The surface covered by this nanobody lies mainly on two helical stretches of a YlxR family protein from an unclassified Eggerthella, where leucine, alanine and methionine side chains sit among charged and polar ones.

Target sequence: MEKRTKQRTCIECRKACQKGELIRIVRTPDGQVEYDPSGKANGRGAYLCSLACLEKALQTHKLDKALRMKVNEEDNERIAQEVMSAVLD

Starting nanobody: QVQLAESGGGLVQPGGSLRLSCSASGGLYSVNILGWYRQAPGKQRELVASISSRSPNNTNYADSVKGRFTISRDNVEKRVYLEMNNLKPEDTAVYYCNAKGFVTEYWGQGTQVTVSS

In silico complex, binder last:
């Protein structure tokens, strides 16, 4: 049995990449917005292909449409800190 | 867009002190490193001090200012400071606030510091 490679589109640059290569931000079932490094968290996902795309998407509020919710300033700040911690630490 | 604003510059006598402040606005979520640079007339811009946004003990200073200048930050008010003590005429320059995000580097407009008898 052959598995198909899953792809997702970056919400900022619209490039299609394999799901494991993307930064995933998730709206969990309880309505929280989180960075999902595993790619396996339950909820609606938004995908970014790079830190540059994430930086721009945060500044231009593209997560709101992608996650179908208002992503407030505190959420944006927390998401950035979570990703920065995972990448730079 | 992200904007950085400096304050606290001015004219001071040798041996005096100043405290510079820098504030950020406009969606600065992804800052990794905050810092102060300076540029004297006819010279290249140089790093004065930097501080990690995530590890406040991770600081870096130019040799010429070690022991005299202290960089610090206030996460609640989202400000970065440079306390400058025992100022010398050689410290005369325009001082710039700098913030490095994931990929983008941001600069303030600069504040003049003049150390003169």
């Amino acid at each position: 049995m052959e598995k198909r490679t899953k792809q997702r589109t970056c919400i900022e640059c619209r490039k299609a990449c394999q799901k494991g290569e993307l930064i995933r931000i998730v709206r969990t079932p309880d309505g929280q917005v989180e960075y999902d490094p595993s790619g396996k968290a339950n909820g609606r996902g938004a995908y970014l292909c790079s830190l540059a795309c994430l930086e721009k998407a945060l500044q231009t509020h593209k997560l709101d449409k992608a996650l179908r919710m208002k992503v407030n300033e505190e959420d944006n700040e927390r998401i950035a800190q979570e990703v920065m911690s995972a990448v730079l630490d | 867009q992200v904007q950085l604003a400096e304050s606290g510059g001015g004219l001071v006598q040798p041996g005096g002190s100043l405290r510079l402040s820098c504030s950020a606005s406009g969606g600065l979520y992804s800052v990794n490193i905050l810092g102060w640079y300076r540029q004297a007339p006819g010279k290249q811009r140089e790093l004065v001090a930097s501080i990690s946004s995530r590890s406040p003990n991770n600081t870096n200073y130019a040799d010429s200012v070690k022991g005299r200048f202290t960089i610090s930050r206030d996460n609640v008010e989202k400000r970065v400071y440079l306390e400058m003590n025992n100022l010398k005429p050689e410290d005369t320059a325009v001082y710039y606030c700098n913030a490095k995000g994931f990929v983008t580097e941001y600069w303030g407009q600069g504040t003049q510091v003049t150390v003169s008898s």

All structures and binding outcomes here are computed predictions, not measurements. Numbering is sequential along each chain and follows no antibody scheme.

The starting design is the first baseline, the best design so far, from which variants are made. In its CDR3 loop, F102 rests against target L51, L54, E55, A80, V83 and M84. Binder residues 102 to 104 make backbone hydrogen bonds to target E55, and binder Y106 bonds to target Q59. In CDR1, Y29 lies against target L58, E73, N76 and E77, while R54 of CDR2 forms a salt bridge with target D89. All substitutions are in the binder.

Problem: What do S30T, N32S and T104S do together?

Solution: Predicted binding is weaker. In CDR1, T30 trades serine's hydrogen bond to target E55 for one to Q59, and the shorter S32 gives up most of asparagine's packing against target M84 and L88. Binder Y29 and K78 also lose polar links to target E73 and E77. Since S104 keeps its bonds, the CDR1 changes seem the likelier cause.

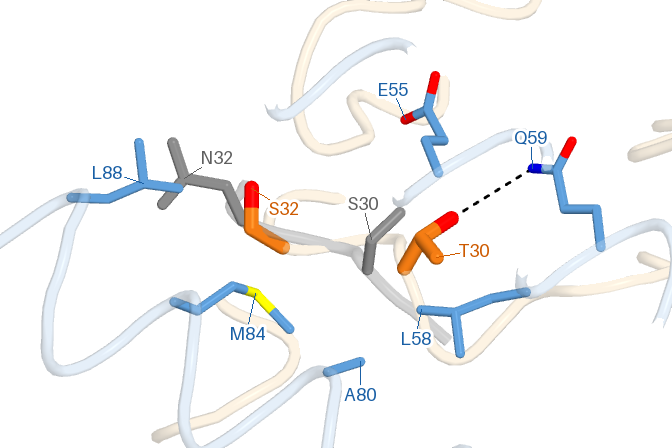
S30T and N32S, with old side chains in gray and new ones in orange, near target E55, Q59, M84 and L88 in blue. Throughout, dashed lines are the polar contacts of just the one model drawn; the text follows the consensus of the predictions, so the two can differ.

Problem: How does a variant with Y29F, N32D and F102Y fare?

Solution: It is predicted to destabilize the complex greatly, and no reliable pose emerges. F29 lacks the hydroxyl available for bonding to target E73, while D32 and Y102 bring a charge and a hydroxyl to positions that faced nonpolar target M84. Any of these could contribute.

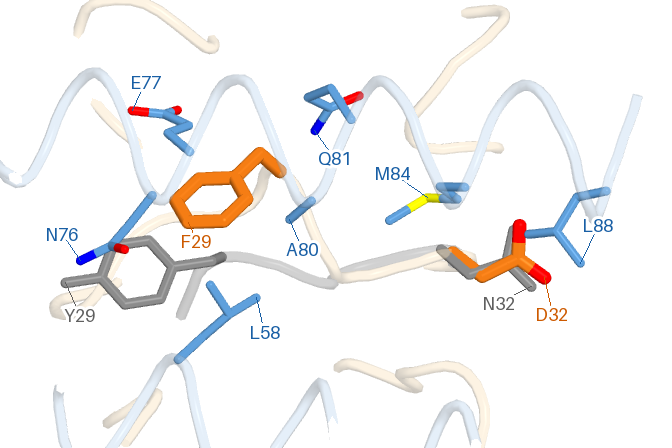
Y29F and N32D laid onto the baseline pose, near target L58, E77, M84 and L88.

Problem: What follows from F102W and Y106H in CDR3?

Solution: The pair is predicted to be very harmful. W102 reaches the same target residues as phenylalanine, but H106 loses the hydrogen bond to target Q59, and binder N32 leaves target L88. The bulkier ring may fit less well, though these modest contact changes do not fully explain so large a drop.

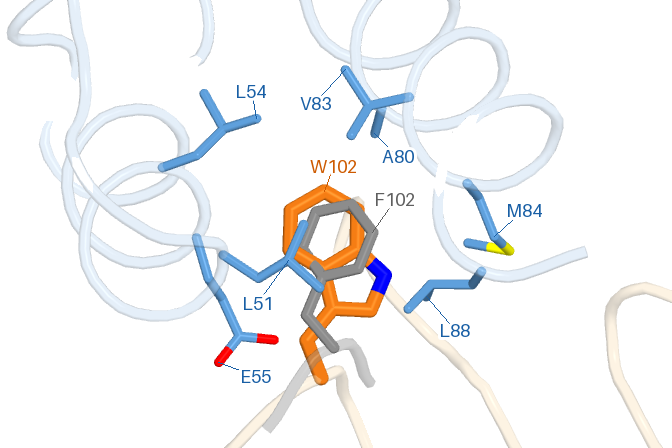
F102W among target L51, L54, E55, A80, V83 and M84.

Problem: Suppose R54A is combined with V103Y. What happens?

Solution: Predicted binding is much weaker, and the nanobody cannot be placed with confidence. Alanine cannot keep the salt bridge to target D89, and tyrosine may crowd the spot where valine met target L51 and A52. The effects cannot be separated.

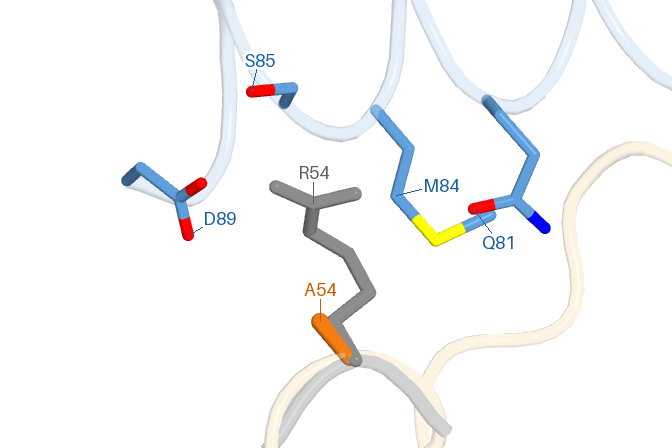
R54A laid onto the baseline pose, beside target Q81, M84, S85 and D89.

Problem: What is the effect of N32A, F102M and V103T?

Solution: They are predicted to be strongly harmful, leaving no dependable pose. The original residues all touched nonpolar target side chains, including L51, M84 and L88. Shortening one, removing an aromatic ring and adding a hydroxyl plausibly erode that packing.

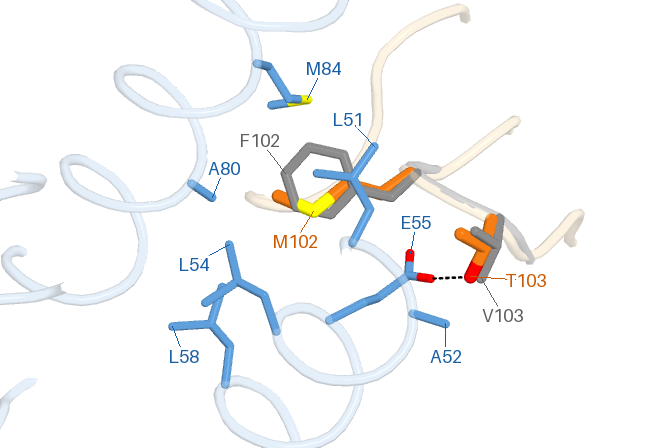
F102M and V103T with target L51, A52, L54, E55 and M84.

Problem: How does F102M do alongside G27A and G101F?

Solution: This combination is predicted to destabilize the complex. F101 adds packing against target E55 and Q59, but M102 no longer reaches target L51, and CDR1 loses hydrogen bonds to target E55 and E73. The new ring apparently does not repay those losses.

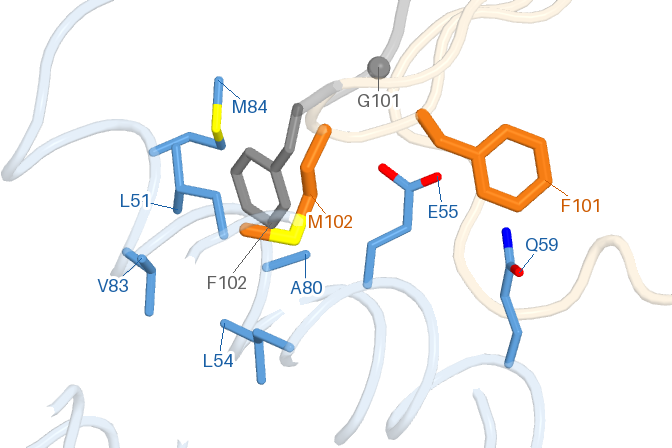
F102M and G101F near target L51, E55, Q59 and M84.

Problem: What if consecutive CDR3 residues change, as F102M, V103N and T104R?

Solution: Expected binding falls sharply, with no trustworthy pose. In the baseline, this stretch holds target E55 through its backbone and covers target L51. A polar asparagine and a long, charged arginine may unsettle that arrangement, as may the loss of the ring.

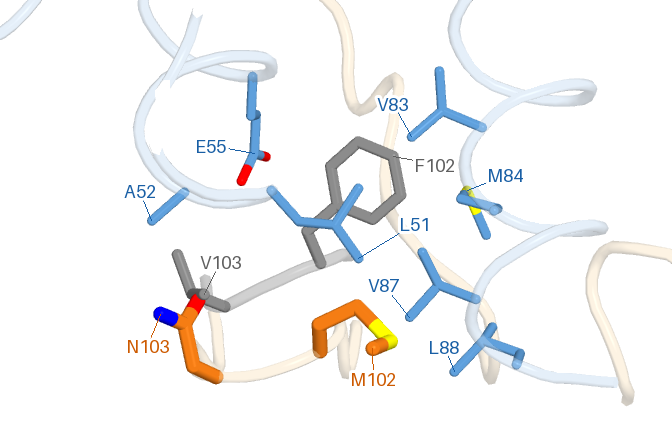
F102M and V103N with target L51, A52, E55 and M84.

Problem: What comes of T104A with Y106F?

Solution: The complex is predicted to be far less stable, and its geometry is uncertain. Both substitutions remove a hydroxyl, from side chains that hydrogen-bonded to target E55 and Q59 respectively. Those bonds may help position CDR3 in this baseline.

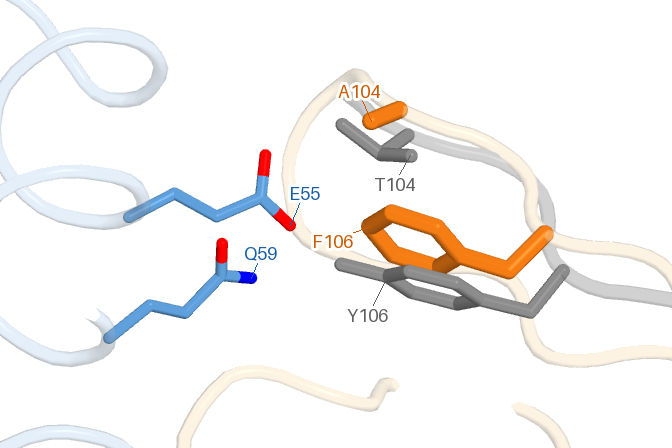
T104A and Y106F with target E55 and Q59.

Problem: How do S30I and R54H compare with the baseline?

Solution: They are predicted to be harmful. I30 lies against target E55, L58 and Q59 but cannot make serine's hydrogen bond. H54 exchanges the salt bridge to target D89 for a hydrogen bond to Q81. Other bonds rearrange, and binder F102 loses its backbone link to target E55, so the added packing may come at the expense of loop geometry.

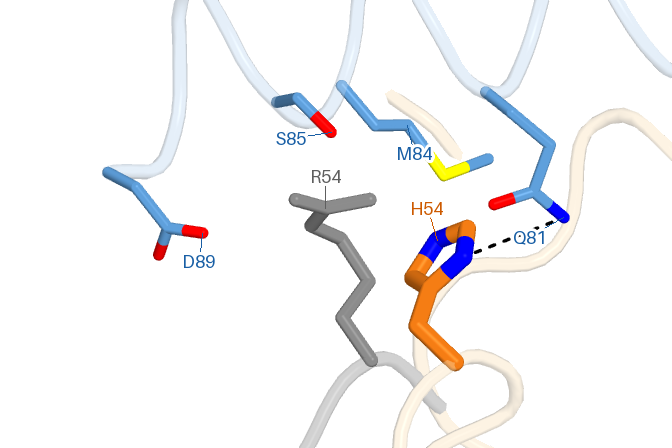
R54H beside target Q81, M84, S85 and D89.

Problem: What do R54K and Y106L bring?

Solution: Predicted binding is far weaker, without a credible pose. Lysine keeps the positive charge but may not meet target D89 as arginine does, and leucine has no side-chain group to hydrogen-bond with target Q59.

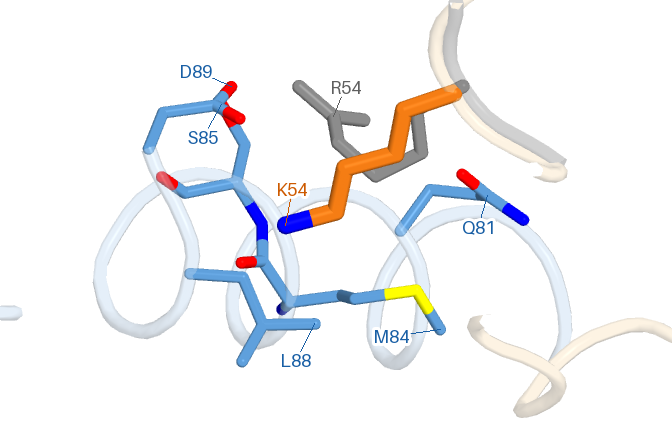
R54K laid onto the baseline pose, near target M84, L88 and D89.

Problem: How does the design respond to G27S, N32I and R54L?

Solution: The set is predicted to be very harmful, and no clear placement is found. Nonpolar side chains might seem suited to target M84 and L88, but leucine forfeits the salt bridge to target D89, and replacing glycine may restrict the shape of CDR1.

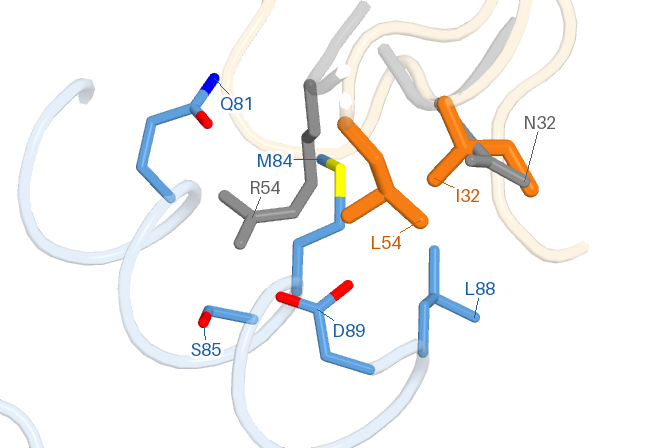
R54L and N32I laid onto the baseline pose, near target M84, L88 and D89.

Problem: What happens with N32L, R54N and T104W?

Solution: Modelled binding weakens greatly. L32 retains target M84 but not L88, and N54 bonds to target Q81 in place of D89. W104 spreads over target A52, E55 and K56, yet both it and binder S30 lose their hydrogen bonds to that glutamate. The extra surface seemingly fails to compensate.

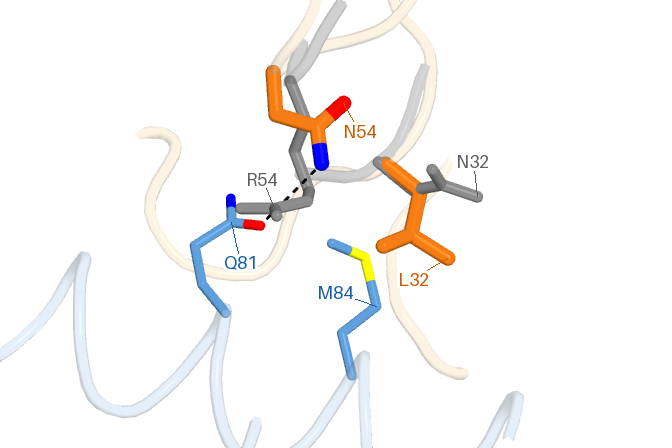
R54N and N32L near target Q81 and M84, with the old binder laid onto the new pose.

Problem: Where do G101R and F102L lead?

Solution: They are predicted to destabilize the complex severely. R101 only grazes the target, while the smaller L102 loses target L51 and V83. The nanobody shifts, and its Y29 parts from target E73. Leucine may fill the nonpolar patch less completely, though arginine could also drive the movement.

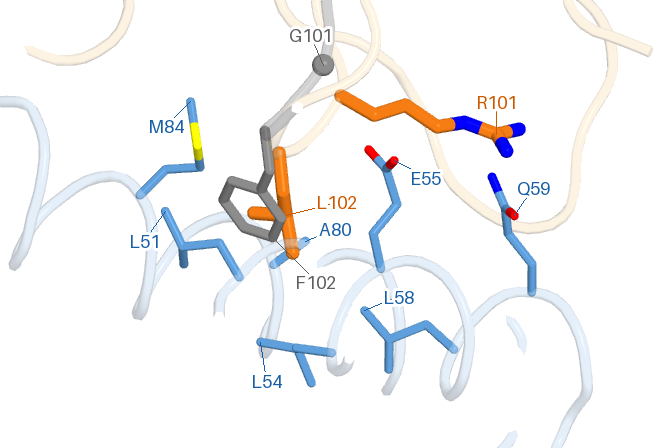
F102L and G101R with target L51, L54, E55, Q59 and M84.

Problem: What is the result of S30L with T104L?

Solution: Predicted binding is stronger, and this variant becomes the baseline. L30 gives up a hydrogen bond to target E55 and settles against target L51, L54, E55, A80 and M84, much of the patch that binder F102 covered. F102 cedes packing on target L54 and E55 and picks up A52. L104 keeps its backbone bond to target E55 while lying along E55, K56 and Q59.

The gain plausibly comes from CDR1 and CDR3 sharing the nonpolar patch, although neither leucine is tested alone. Threonine and isoleucine at position 30 did not reach it, perhaps because they branch closer to the backbone.

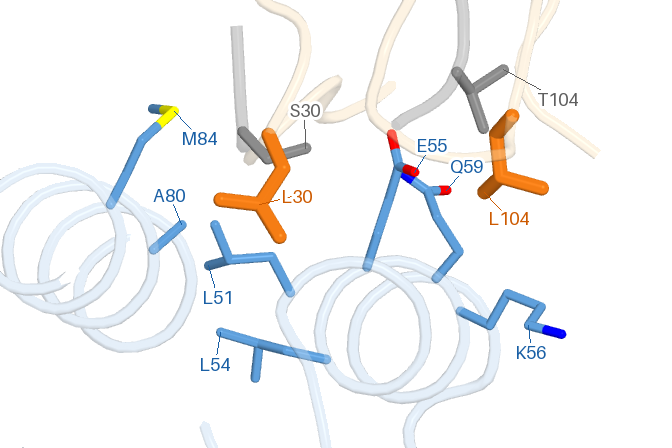
S30L and T104L among target L51, L54, E55, K56, Q59, A80 and M84.

Problem: On this baseline, what do R54A, L104Y and Y106E do?

Solution: They are predicted to be helpful, and all are carried forward with L30. A54 touches target L88 in place of M84 and the D89 salt bridge. Y104 covers target E55, K56 and Q59 without the backbone bond, its ring perhaps suiting the carbon stems of those polar side chains. E106 makes no lasting contact. In CDR1, Y29 gains a backbone bond to target Q59 as G27 loses one to target E73.

No single substitution can take the credit. R54A also appeared in a much poorer variant, so either its partner V103Y or the earlier background probably mattered there.

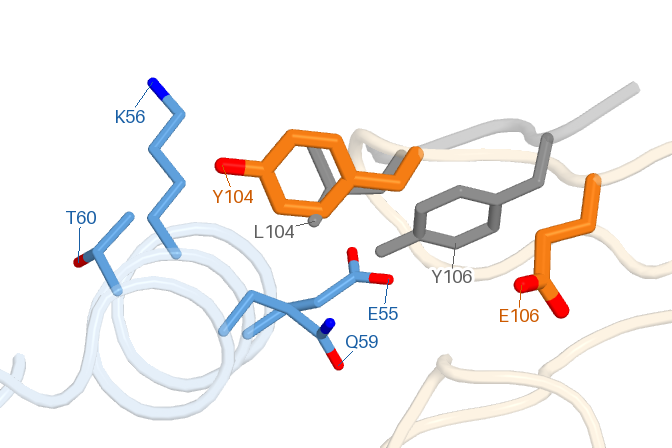
L104Y and Y106E near target E55, K56, Q59 and T60.

Problem: How do G101Y, F102I and V103N turn out?

Solution: Predicted binding is much weaker. The pose moves, with I102 going from target L51 and A52 toward V87 and L88, and neither Y101 nor N103 holding a steady contact. Positions 102 and 103 both lose their backbone bonds to target E55, which suggests that CDR3 has slipped from its anchor.

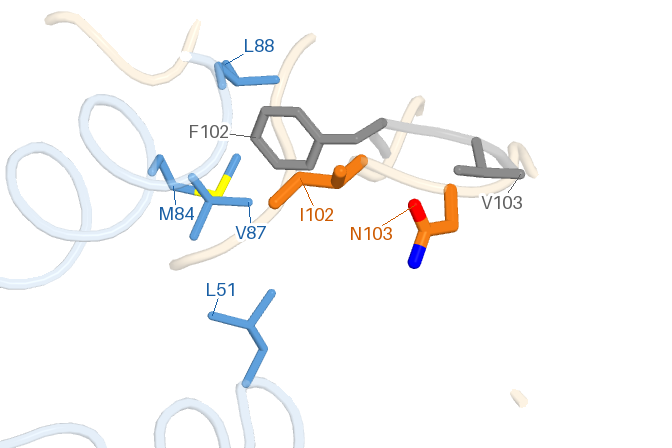
F102I and V103N near target L51, M84, V87 and L88, with the old binder laid onto the new pose.

Problem: What about L28N in CDR1 and S53D in CDR2?

Solution: This pair is predicted to be very harmful. N28 brushes target E55 and Q59 much as leucine did, D53 presses against target M84, and binder Y29 loses its backbone bond to target Q59. A charge beside methionine may be costly, but binder K78 regains its salt bridge to target E77, and the contacts explain the drop only partly.

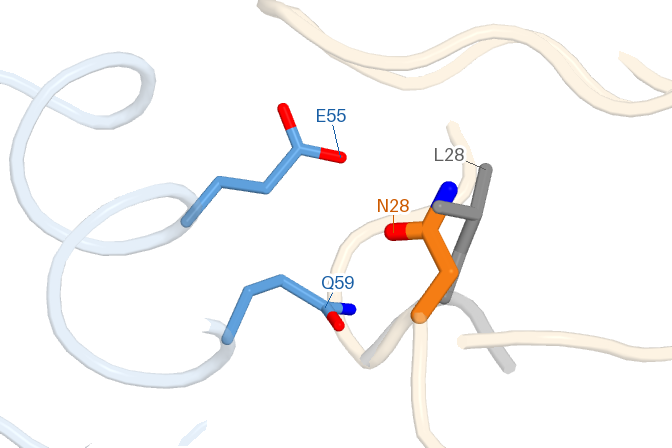
L28N beside target E55 and Q59.

Problem: What effect do G27V, V31T and Y104I have?

Solution: They are predicted to destabilize the complex greatly. V27 loses glycine's backbone bond to target Q59, while T31 remains marginal. I104 recovers a backbone bond to target E55 but leaves K56. Reduced CDR1 flexibility and reduced coverage by CDR3 are both possible causes.

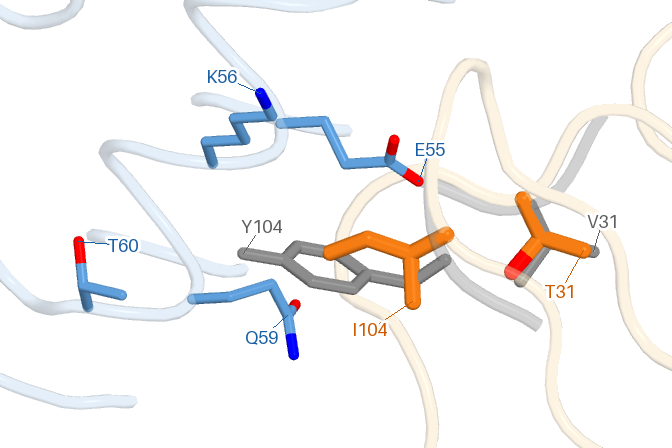
Y104I and V31T with target E55, K56, Q59 and T60.

Problem: How does S53G with Y104M fare?

Solution: Computed binding is far weaker. G53 drops serine's faint contact with target M84 and L88. Like isoleucine, M104 restores the backbone bond to target E55 but misses K56, and binder Y29 loses its bond to target Q59. Covering that lysine may matter, although glycine could also loosen CDR2.

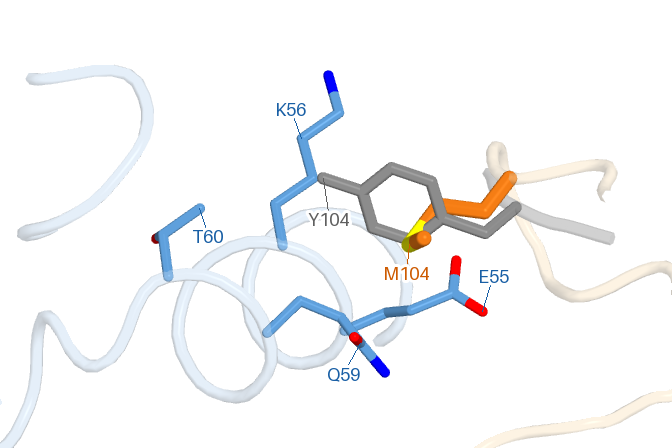
Y104M beside target E55, K56, Q59 and T60.

The best design overall carries S30L, R54A, T104Y and Y106E. Its predicted binding is stronger than that of the start, and its interface is modelled with moderate confidence.

Final sequence: QVQLAESGGGLVQPGGSLRLSCSASGGLYLVNILGWYRQAPGKQRELVASISSASPNNTNYADSVKGRFTISRDNVEKRVYLEMNNLKPEDTAVYYCNAKGFVYEEWGQGTQVTVSS

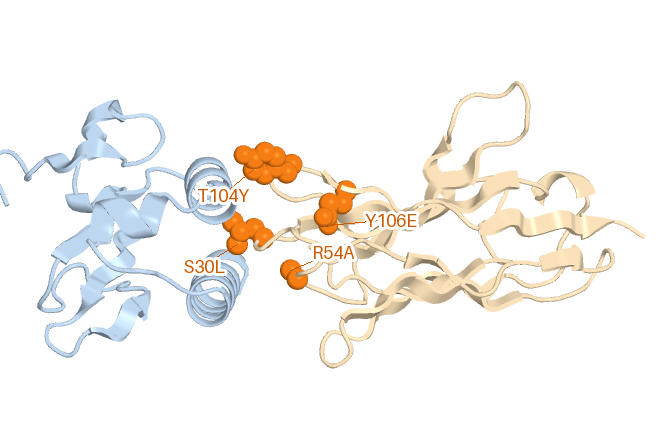
The final complex, with the target in pale blue, the binder in pale orange and the side chains that differ from the start as orange spheres.

Because every variant combines substitutions, preferences at single positions are inferences. The predictions favor nonpolar cover for target L51, A52, L54, A80 and M84, supplied by leucine at binder position 30, phenylalanine at 102 and valine at 103. They also favor backbone hydrogen bonds from binder 102 and 103 to target E55, and from binder G27 and Y29 to target Q59, with the Y29 side chain extending to target E73. At binder 104, tyrosine or leucine lying across target E55, K56 and Q59 does best. Once L30 and Y104 are present, a small alanine serves at binder 54, and position 106 needs no steady contact.

The predictions argue against replacing binder F102, V103 or G27, placing bulk at 101, or setting aspartate at 32 or 53 near target M84, since every such variant fares worse. They favor added packing where it covers the nonpolar patch and leaves the backbone of binder 102 and 103 bonded to target E55.